Changes to a minibinder against a bacterial PTS EIIA type-4 domain-containing protein

Target sequence: MTGIILLTYGRIGYELLEAAGHIMNQSVEQIKVINVYDDPDTANILPGQIEKAIEQLISAGQCLILTDLRGCTHFNIARQFVEPPRVSLVSGLNLPMLLRVLHHRDENLVTLSHFAEEGGVMGISITSDAPTTEGRFL

Starting binder: GDEELIRRLAELAARLAASVSGGGGEVLLEIEDVLDEMEAAGMIDFFEANEIRHYLAERYFRAKRELRERERRRRRHHQ

In silico complex, binder last:
Amino acid sequence: MTGIILLTYGRIGYELLEAAGHIMNQSVEQIKVINVYDDPDTANILPGQIEKAIEQLISAGQCLILTDLRGCTHFNIARQFVEPPRVSLVSGLNLPMLLRVLHHRDENLVTLSHFAEEGGVMGISITSDAPTTEGRFL
Amino acid sequence: GDEELIRRLAELAARLAASVSGGGGEVLLEIEDVLDEMEAAGMIDFFEANEIRHYLAERYFRAKRELRERERRRRRHHQ
């Protein structure tokens, strides 16, 4: 079972996990949540928080880090811990991504990382109540 | 035991409050260790541990922000 780290601004990861639990009744086994606060000291302690979380989960063999915003400070810090095939990082965390990951918890890290990406992307769509207006696409 | 973990958490929470001017990051990491031990001992569950972690961290960072704002006001009054 792959270990999961939810690394997000504030409590986004915690709230997504709580919502997923209501939908799927999933176990929180081998899951860690790291909340990032907007303060310089957060950036100074975050490497230690991530390292500790990985150490606690790596007995599961592999770890997947799910984070919200690609390119932000905590994303760049987490990127330093990426170590194929043991540690992978997927950004753009949303509820569809998390649900897809939780459904496939028993997959290996490479497969699970692809499910995360696919789940996140496939969960995004436009819903329209009206037909497309002809001739206005150019 | 359980009483020692509770005492340790209370001591670390007090040290965190005293560390608003600097050094609080290391205290936060120690708090995480104690909360993990409490969770492993069955004293609190996963969600309770996360609530306590958030409460302590949020109060610490809020206090830091308030101190920084008081220092800004003091500098404006001296200009």

All structures and outcomes here were computed, and none has been tested by experiment.

In the first trial, L29Y was predicted to leave binding about the same. Leu29, on the binder's second helix, lay against target Gly48 and Gln49. Tyrosine kept that packing and added a hydrogen bond to the backbone of target Ile45, to no evident benefit. The starting sequence remained the working design.

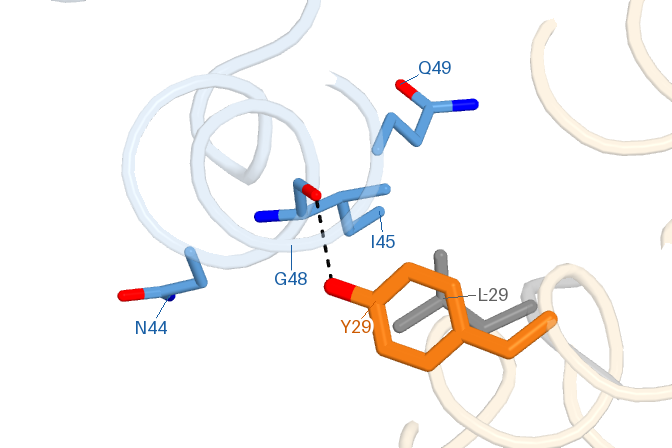
L29Y near target Ile45, Gly48 and Gln49, with the old side chain gray, the new one orange and target residues blue. Here and below, any dashes link polar atoms that lie close in one sampled model; only those that persist from model to model count as bonds in the text.

L29V+E51P was predicted to destabilize the complex severely, leaving no reliable binding mode. Binder Glu51, in the third helix, had formed a salt bridge with target Arg11 and a hydrogen bond with Tyr14. Proline can make neither and tends to break helices, while valine shortens the reach toward target Gly48 and Gln49. Either change could have been responsible.

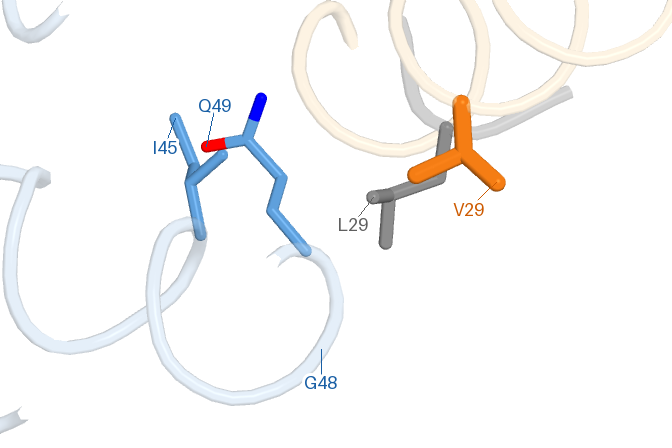
L29V beside target Ile45, Gly48 and Gln49.

H54E was predicted to diminish binding. Binder His54, on the third helix, packed against target Arg11 and Tyr37 and hydrogen-bonded to Tyr37. Glutamate kept that bond and added one to target Asn35, but lost the packing on Tyr37 and formed no salt bridge with Arg11. Its charge may have been poorly compensated.

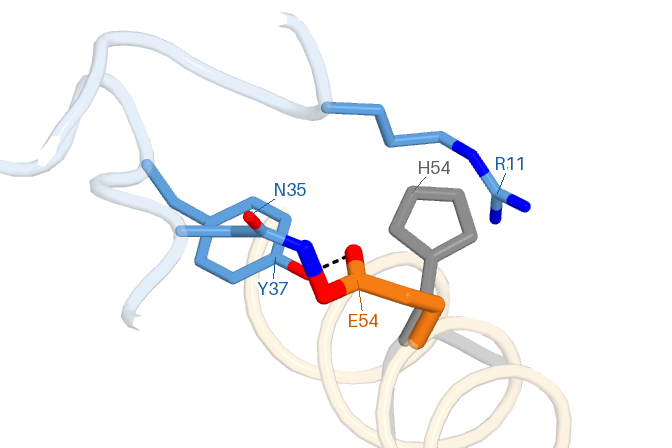
H54E among target Arg11, Asn35 and Tyr37.

L28V was predicted to destabilize the complex greatly, and its placement became uncertain. Binder Leu28 only grazed target Ile45, so lost contact hardly explained this. Valine favors helices less than leucine does and may have unsettled the second helix.

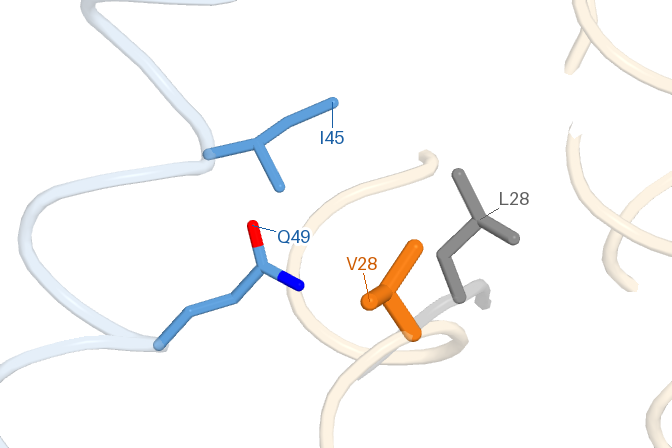
L28V near target Ile45 and Gln49.

With F46M, binding was predicted to diminish. Binder Phe46, on the third helix, rested in a hydrophobic patch of target Leu17, Val28, Ile31 and Val33. Methionine reached all but Val33. Although binder Phe47 picked up Leu17 and Asn50 picked up Val33, a flexible chain probably filled the patch less well than a ring.

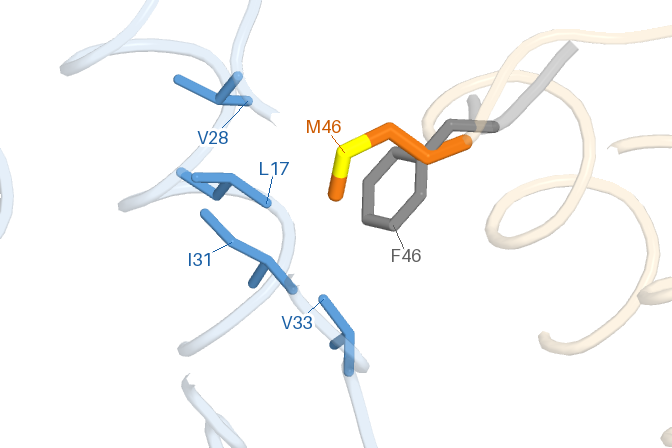
F46M against target Leu17, Val28, Ile31 and Val33.

F46L+K64R was also predicted to diminish binding. Leucine reached only Leu17 and Ile31 of that patch. Farther along the helix, binder Lys64 had formed salt bridges with target Asp39 and Asp41, whereas arginine paired with and lay against Asp39 alone. Given the methionine result, the missing ring was a plausible cause.

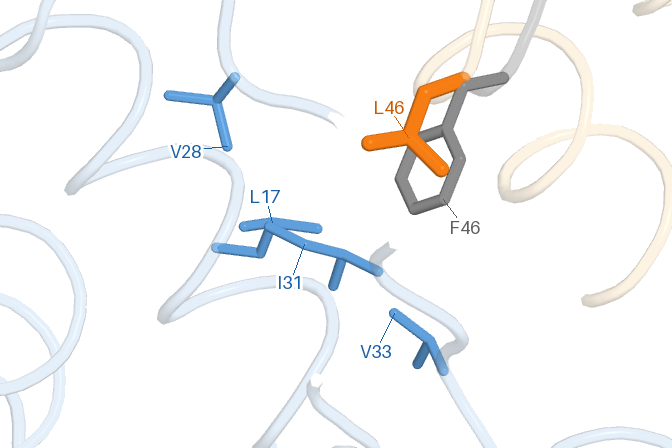
F46L against target Leu17, Val28, Ile31 and Val33.

E32R+H54W was predicted to destabilize the complex drastically, with no convincing arrangement of the two chains. Binder Glu32, on the second helix, had lain against target Lys52, where arginine would bring like charges together. Tryptophan may also have crowded target Arg11 and Tyr37. The two effects could not be separated.

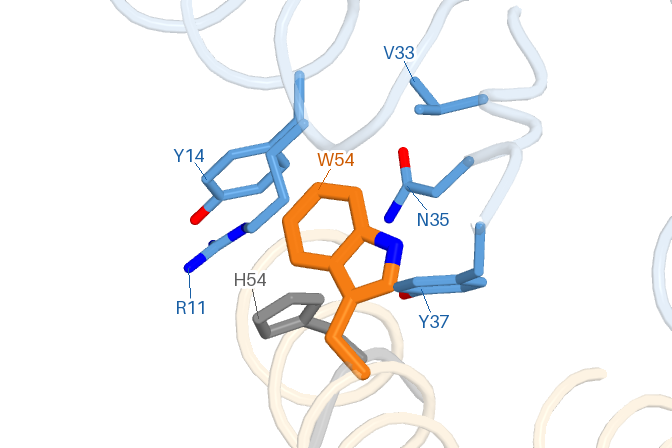
H54W, with the variant overlaid on the earlier design's pose, near target Arg11, Tyr14, Val33, Asn35 and Tyr37.

H54Q was predicted to boost binding and entered the working design. Glutamine gave up histidine's contacts with target Tyr37, but packed against Arg11, Tyr14 and Asn35 and hydrogen-bonded to Asn35. Salt bridges appeared from binder Glu32 to target Lys52 and from binder Glu58 to target Arg11. A neutral amide seemed to suit this polar site, even though binder Phe46 lost target Val33 and binder Glu51 came close to the like-charged target Glu18.

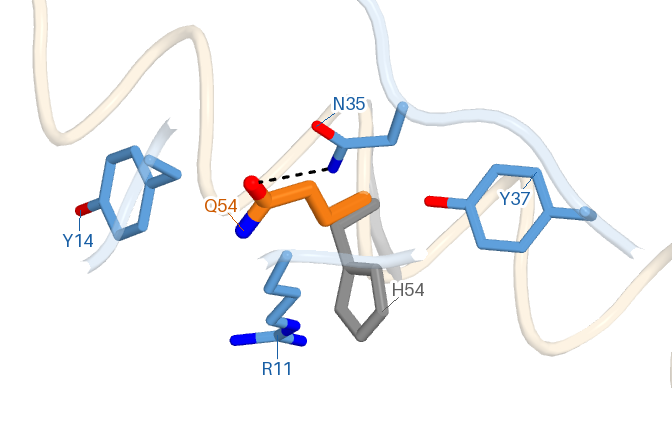
H54Q among target Arg11, Tyr14, Asn35 and Tyr37.

For Q54L+F61R, the prediction was sharply diminished binding. Leucine kept glutamine's packing and added target Tyr37, but could not hydrogen-bond to Asn35. Replacing binder Phe61, arginine still lay on target Tyr37 and Asp39 but lost Ile45. The salt bridges from binder Glu32 to target Lys52 and binder Arg68 to target Asp39 also disappeared. Neither change could be blamed individually.

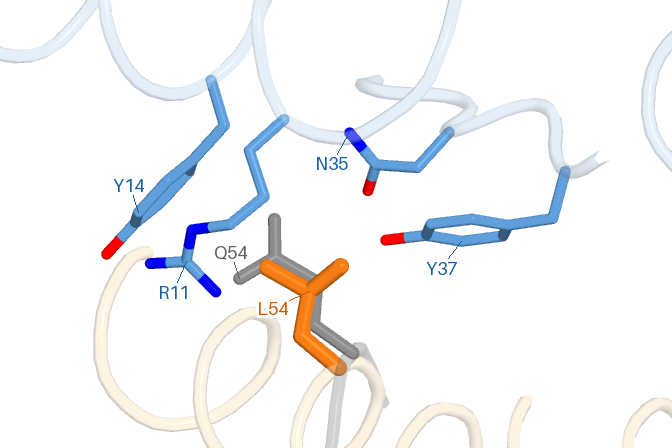
Q54L among target Arg11, Tyr14, Asn35 and Tyr37.

K64R, this time alone, was predicted to stabilize the complex and was carried forward. Arginine kept lysine's packing and salt bridge with target Asp39 but dropped the bridge to Asp41. Its broad guanidinium group may have paired better with Asp39, though the contacts did not show why. The result suggested that F46L had caused the earlier pair's decline.

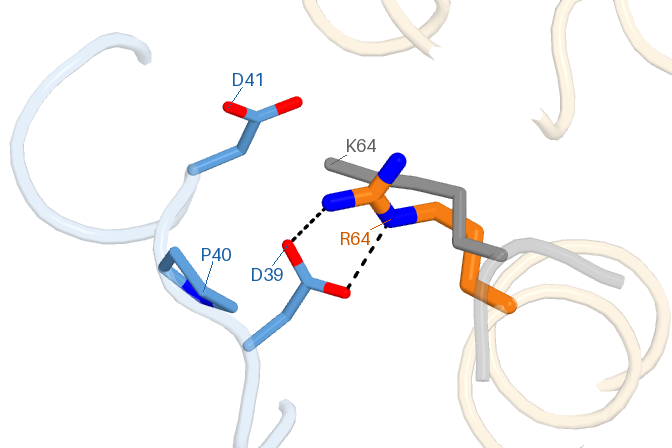
K64R beside target Asp39, Pro40 and Asp41.

N50Q had no appreciable effect on predicted binding and was not kept. Binder Asn50, on the third helix, rested on target Tyr14. The longer glutamine also reached Val33, but that extra contact apparently added little.

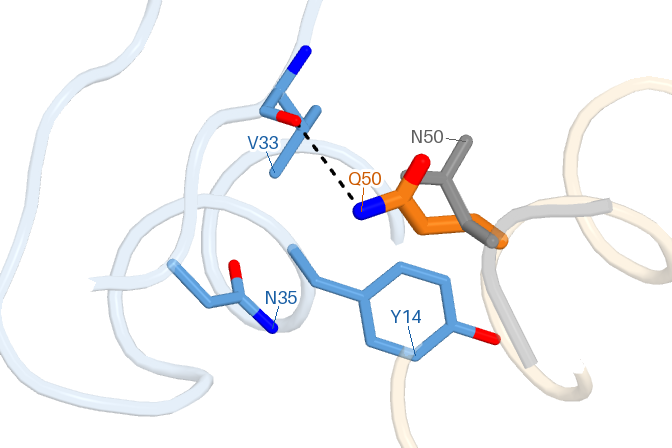
N50Q near target Tyr14, Val33 and Asn35.

Q54R was predicted to diminish binding steeply. Arginine lost glutamine's hydrogen bond to target Asn35 and its packing on Tyr14 and Asn35. It also put a positive charge against target Arg11, so repulsion probably compounded the loss.

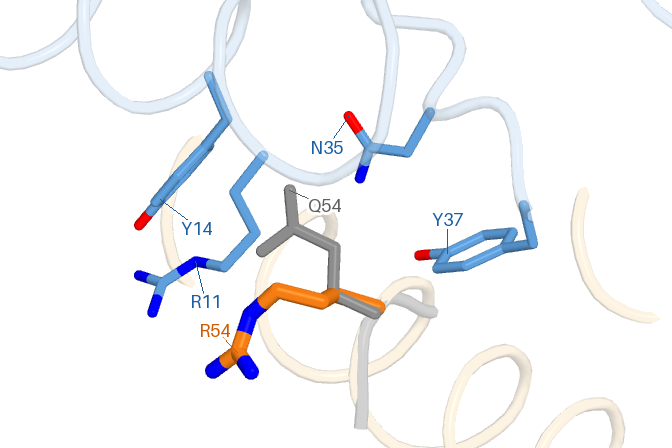
Q54R among target Arg11, Tyr14, Asn35 and Tyr37.

E32K was predicted to destabilize the complex markedly. Binder Glu32 had hydrogen-bonded to target Gln49 and formed a salt bridge with Lys52, while lysine merely brushed Gln56. Nearby, binder Asp36 lost its bonds to target Lys52 and Gln56. Reversing the charge appeared to dislodge the acidic cluster around Lys52.

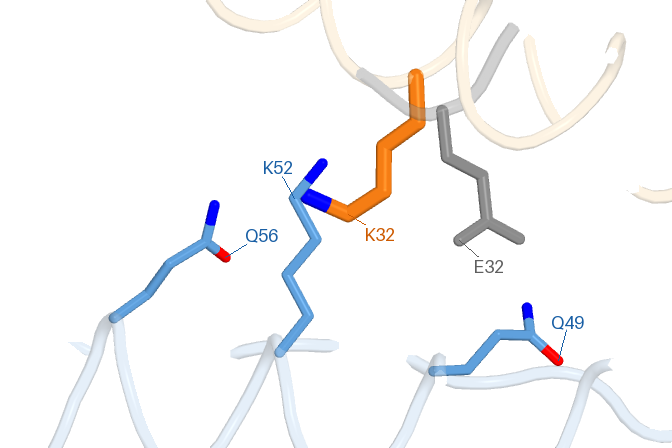
E32K near target Gln49, Lys52 and Gln56.

F46I+Y60F was predicted to diminish binding. Isoleucine kept target Val28 and Ile31 but traded Leu17 for Glu29, a poorer partner for a hydrocarbon chain. Binder Tyr60 had just grazed target Asp41, and phenylalanine there made no lasting contact. Binder Asp36 also switched from target Lys52 to target Lys32. The decline matched the other replacements of Phe46, although Y60F could have contributed.

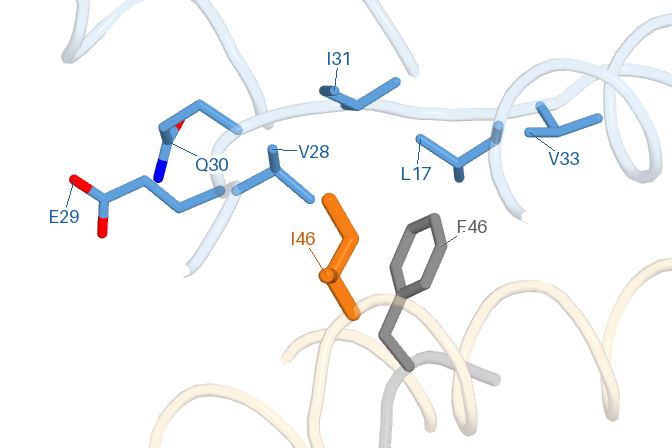
F46I near target Leu17, Val28, Glu29, Ile31 and Val33.

Q54E was predicted to diminish binding greatly. Glutamate, almost glutamine's shape, hydrogen-bonded to target Asn35 and Tyr37 but no longer packed on Arg11 or Tyr14. Binder Glu58 also lost its salt bridge to Arg11. As with H54E, the added charge seemed to cost more than the hydrogen bonds returned.

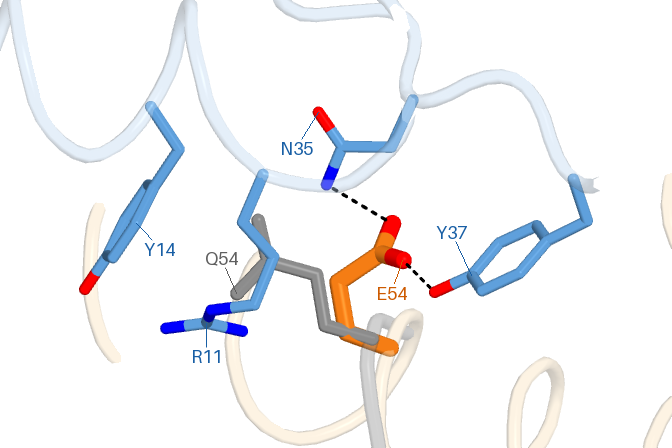
Q54E among target Arg11, Tyr14, Asn35 and Tyr37.

G25R+E32Q was predicted to destabilize the complex severely, and no dependable pose emerged. Binder Gly25, in the second helix, had only skimmed target Ile45, where arginine would add bulk and charge. Glutamine removed the charge that had paired with target Lys52. The loss was consistent with a need for that acid, but G25R was never tested alone.

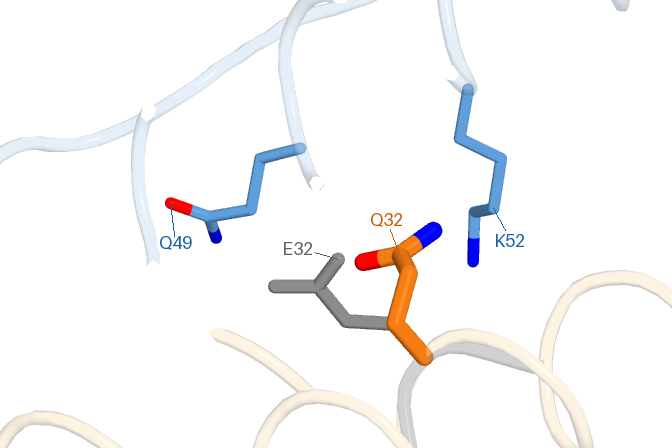
E32Q, with the variant overlaid on the earlier design's pose, near target Gln49 and Lys52.

F47W+F61Y was predicted to boost binding, and both changes were kept. Binder Phe47 had packed against target Tyr14, Glu18 and Val28, and the larger tryptophan also covered Leu17. Tyr61 retained phenylalanine's contacts with target Tyr37 and Asp39, while binder Glu51 no longer sat close to target Glu18. Wider hydrophobic coverage may have helped, but neither change was isolated.

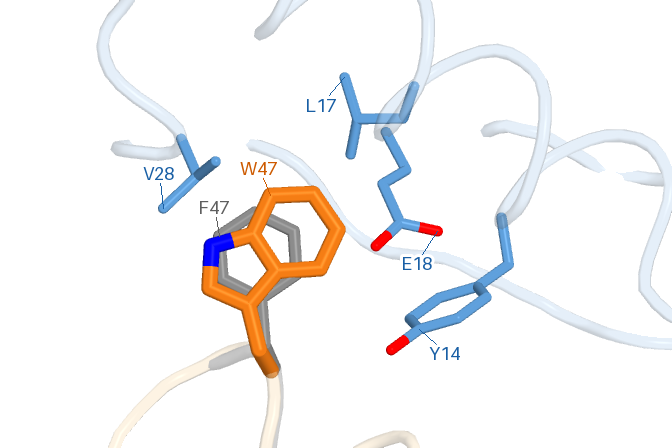
F47W against target Tyr14, Leu17, Glu18 and Val28.

That design, carrying F47W+H54Q+F61Y+K64R, was the best overall. It was predicted to bind far better than the start, and its interface was modelled with confidence.

Final binder: GDEELIRRLAELAARLAASVSGGGGEVLLEIEDVLDEMEAAGMIDFWEANEIRQYLAERYYRARRELRERERRRRRHHQ

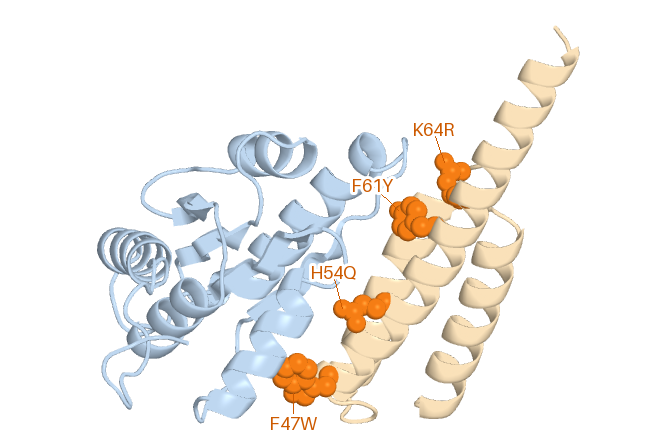
The final complex, with the target pale blue, the binder pale orange and the side chains that differ from the start as orange spheres.

Taken together, the predictions favored aromatic rings on the target's hydrophobic patch: binder Phe46 over Leu17, Val28 and Ile31, with Trp47 extending onto Tyr14. Binder position 54 did best with neutral glutamine hydrogen-bonded to target Asn35, and the ring at binder position 61 rested on target Tyr37. Complementary charges surrounded these contacts. Binder Glu32, Asp33 and Asp36 met target Lys52, binder Glu51 and Glu58 met target Arg11, and binder Arg64 and Arg68 met target Asp39.

On the binder, the predictions argued against aliphatic replacements for Phe46, either charge at 54, a positive charge at 32, valine at 28 and, less certainly, proline at 51. Extra contacts from positions 29 and 50 brought no predicted gain.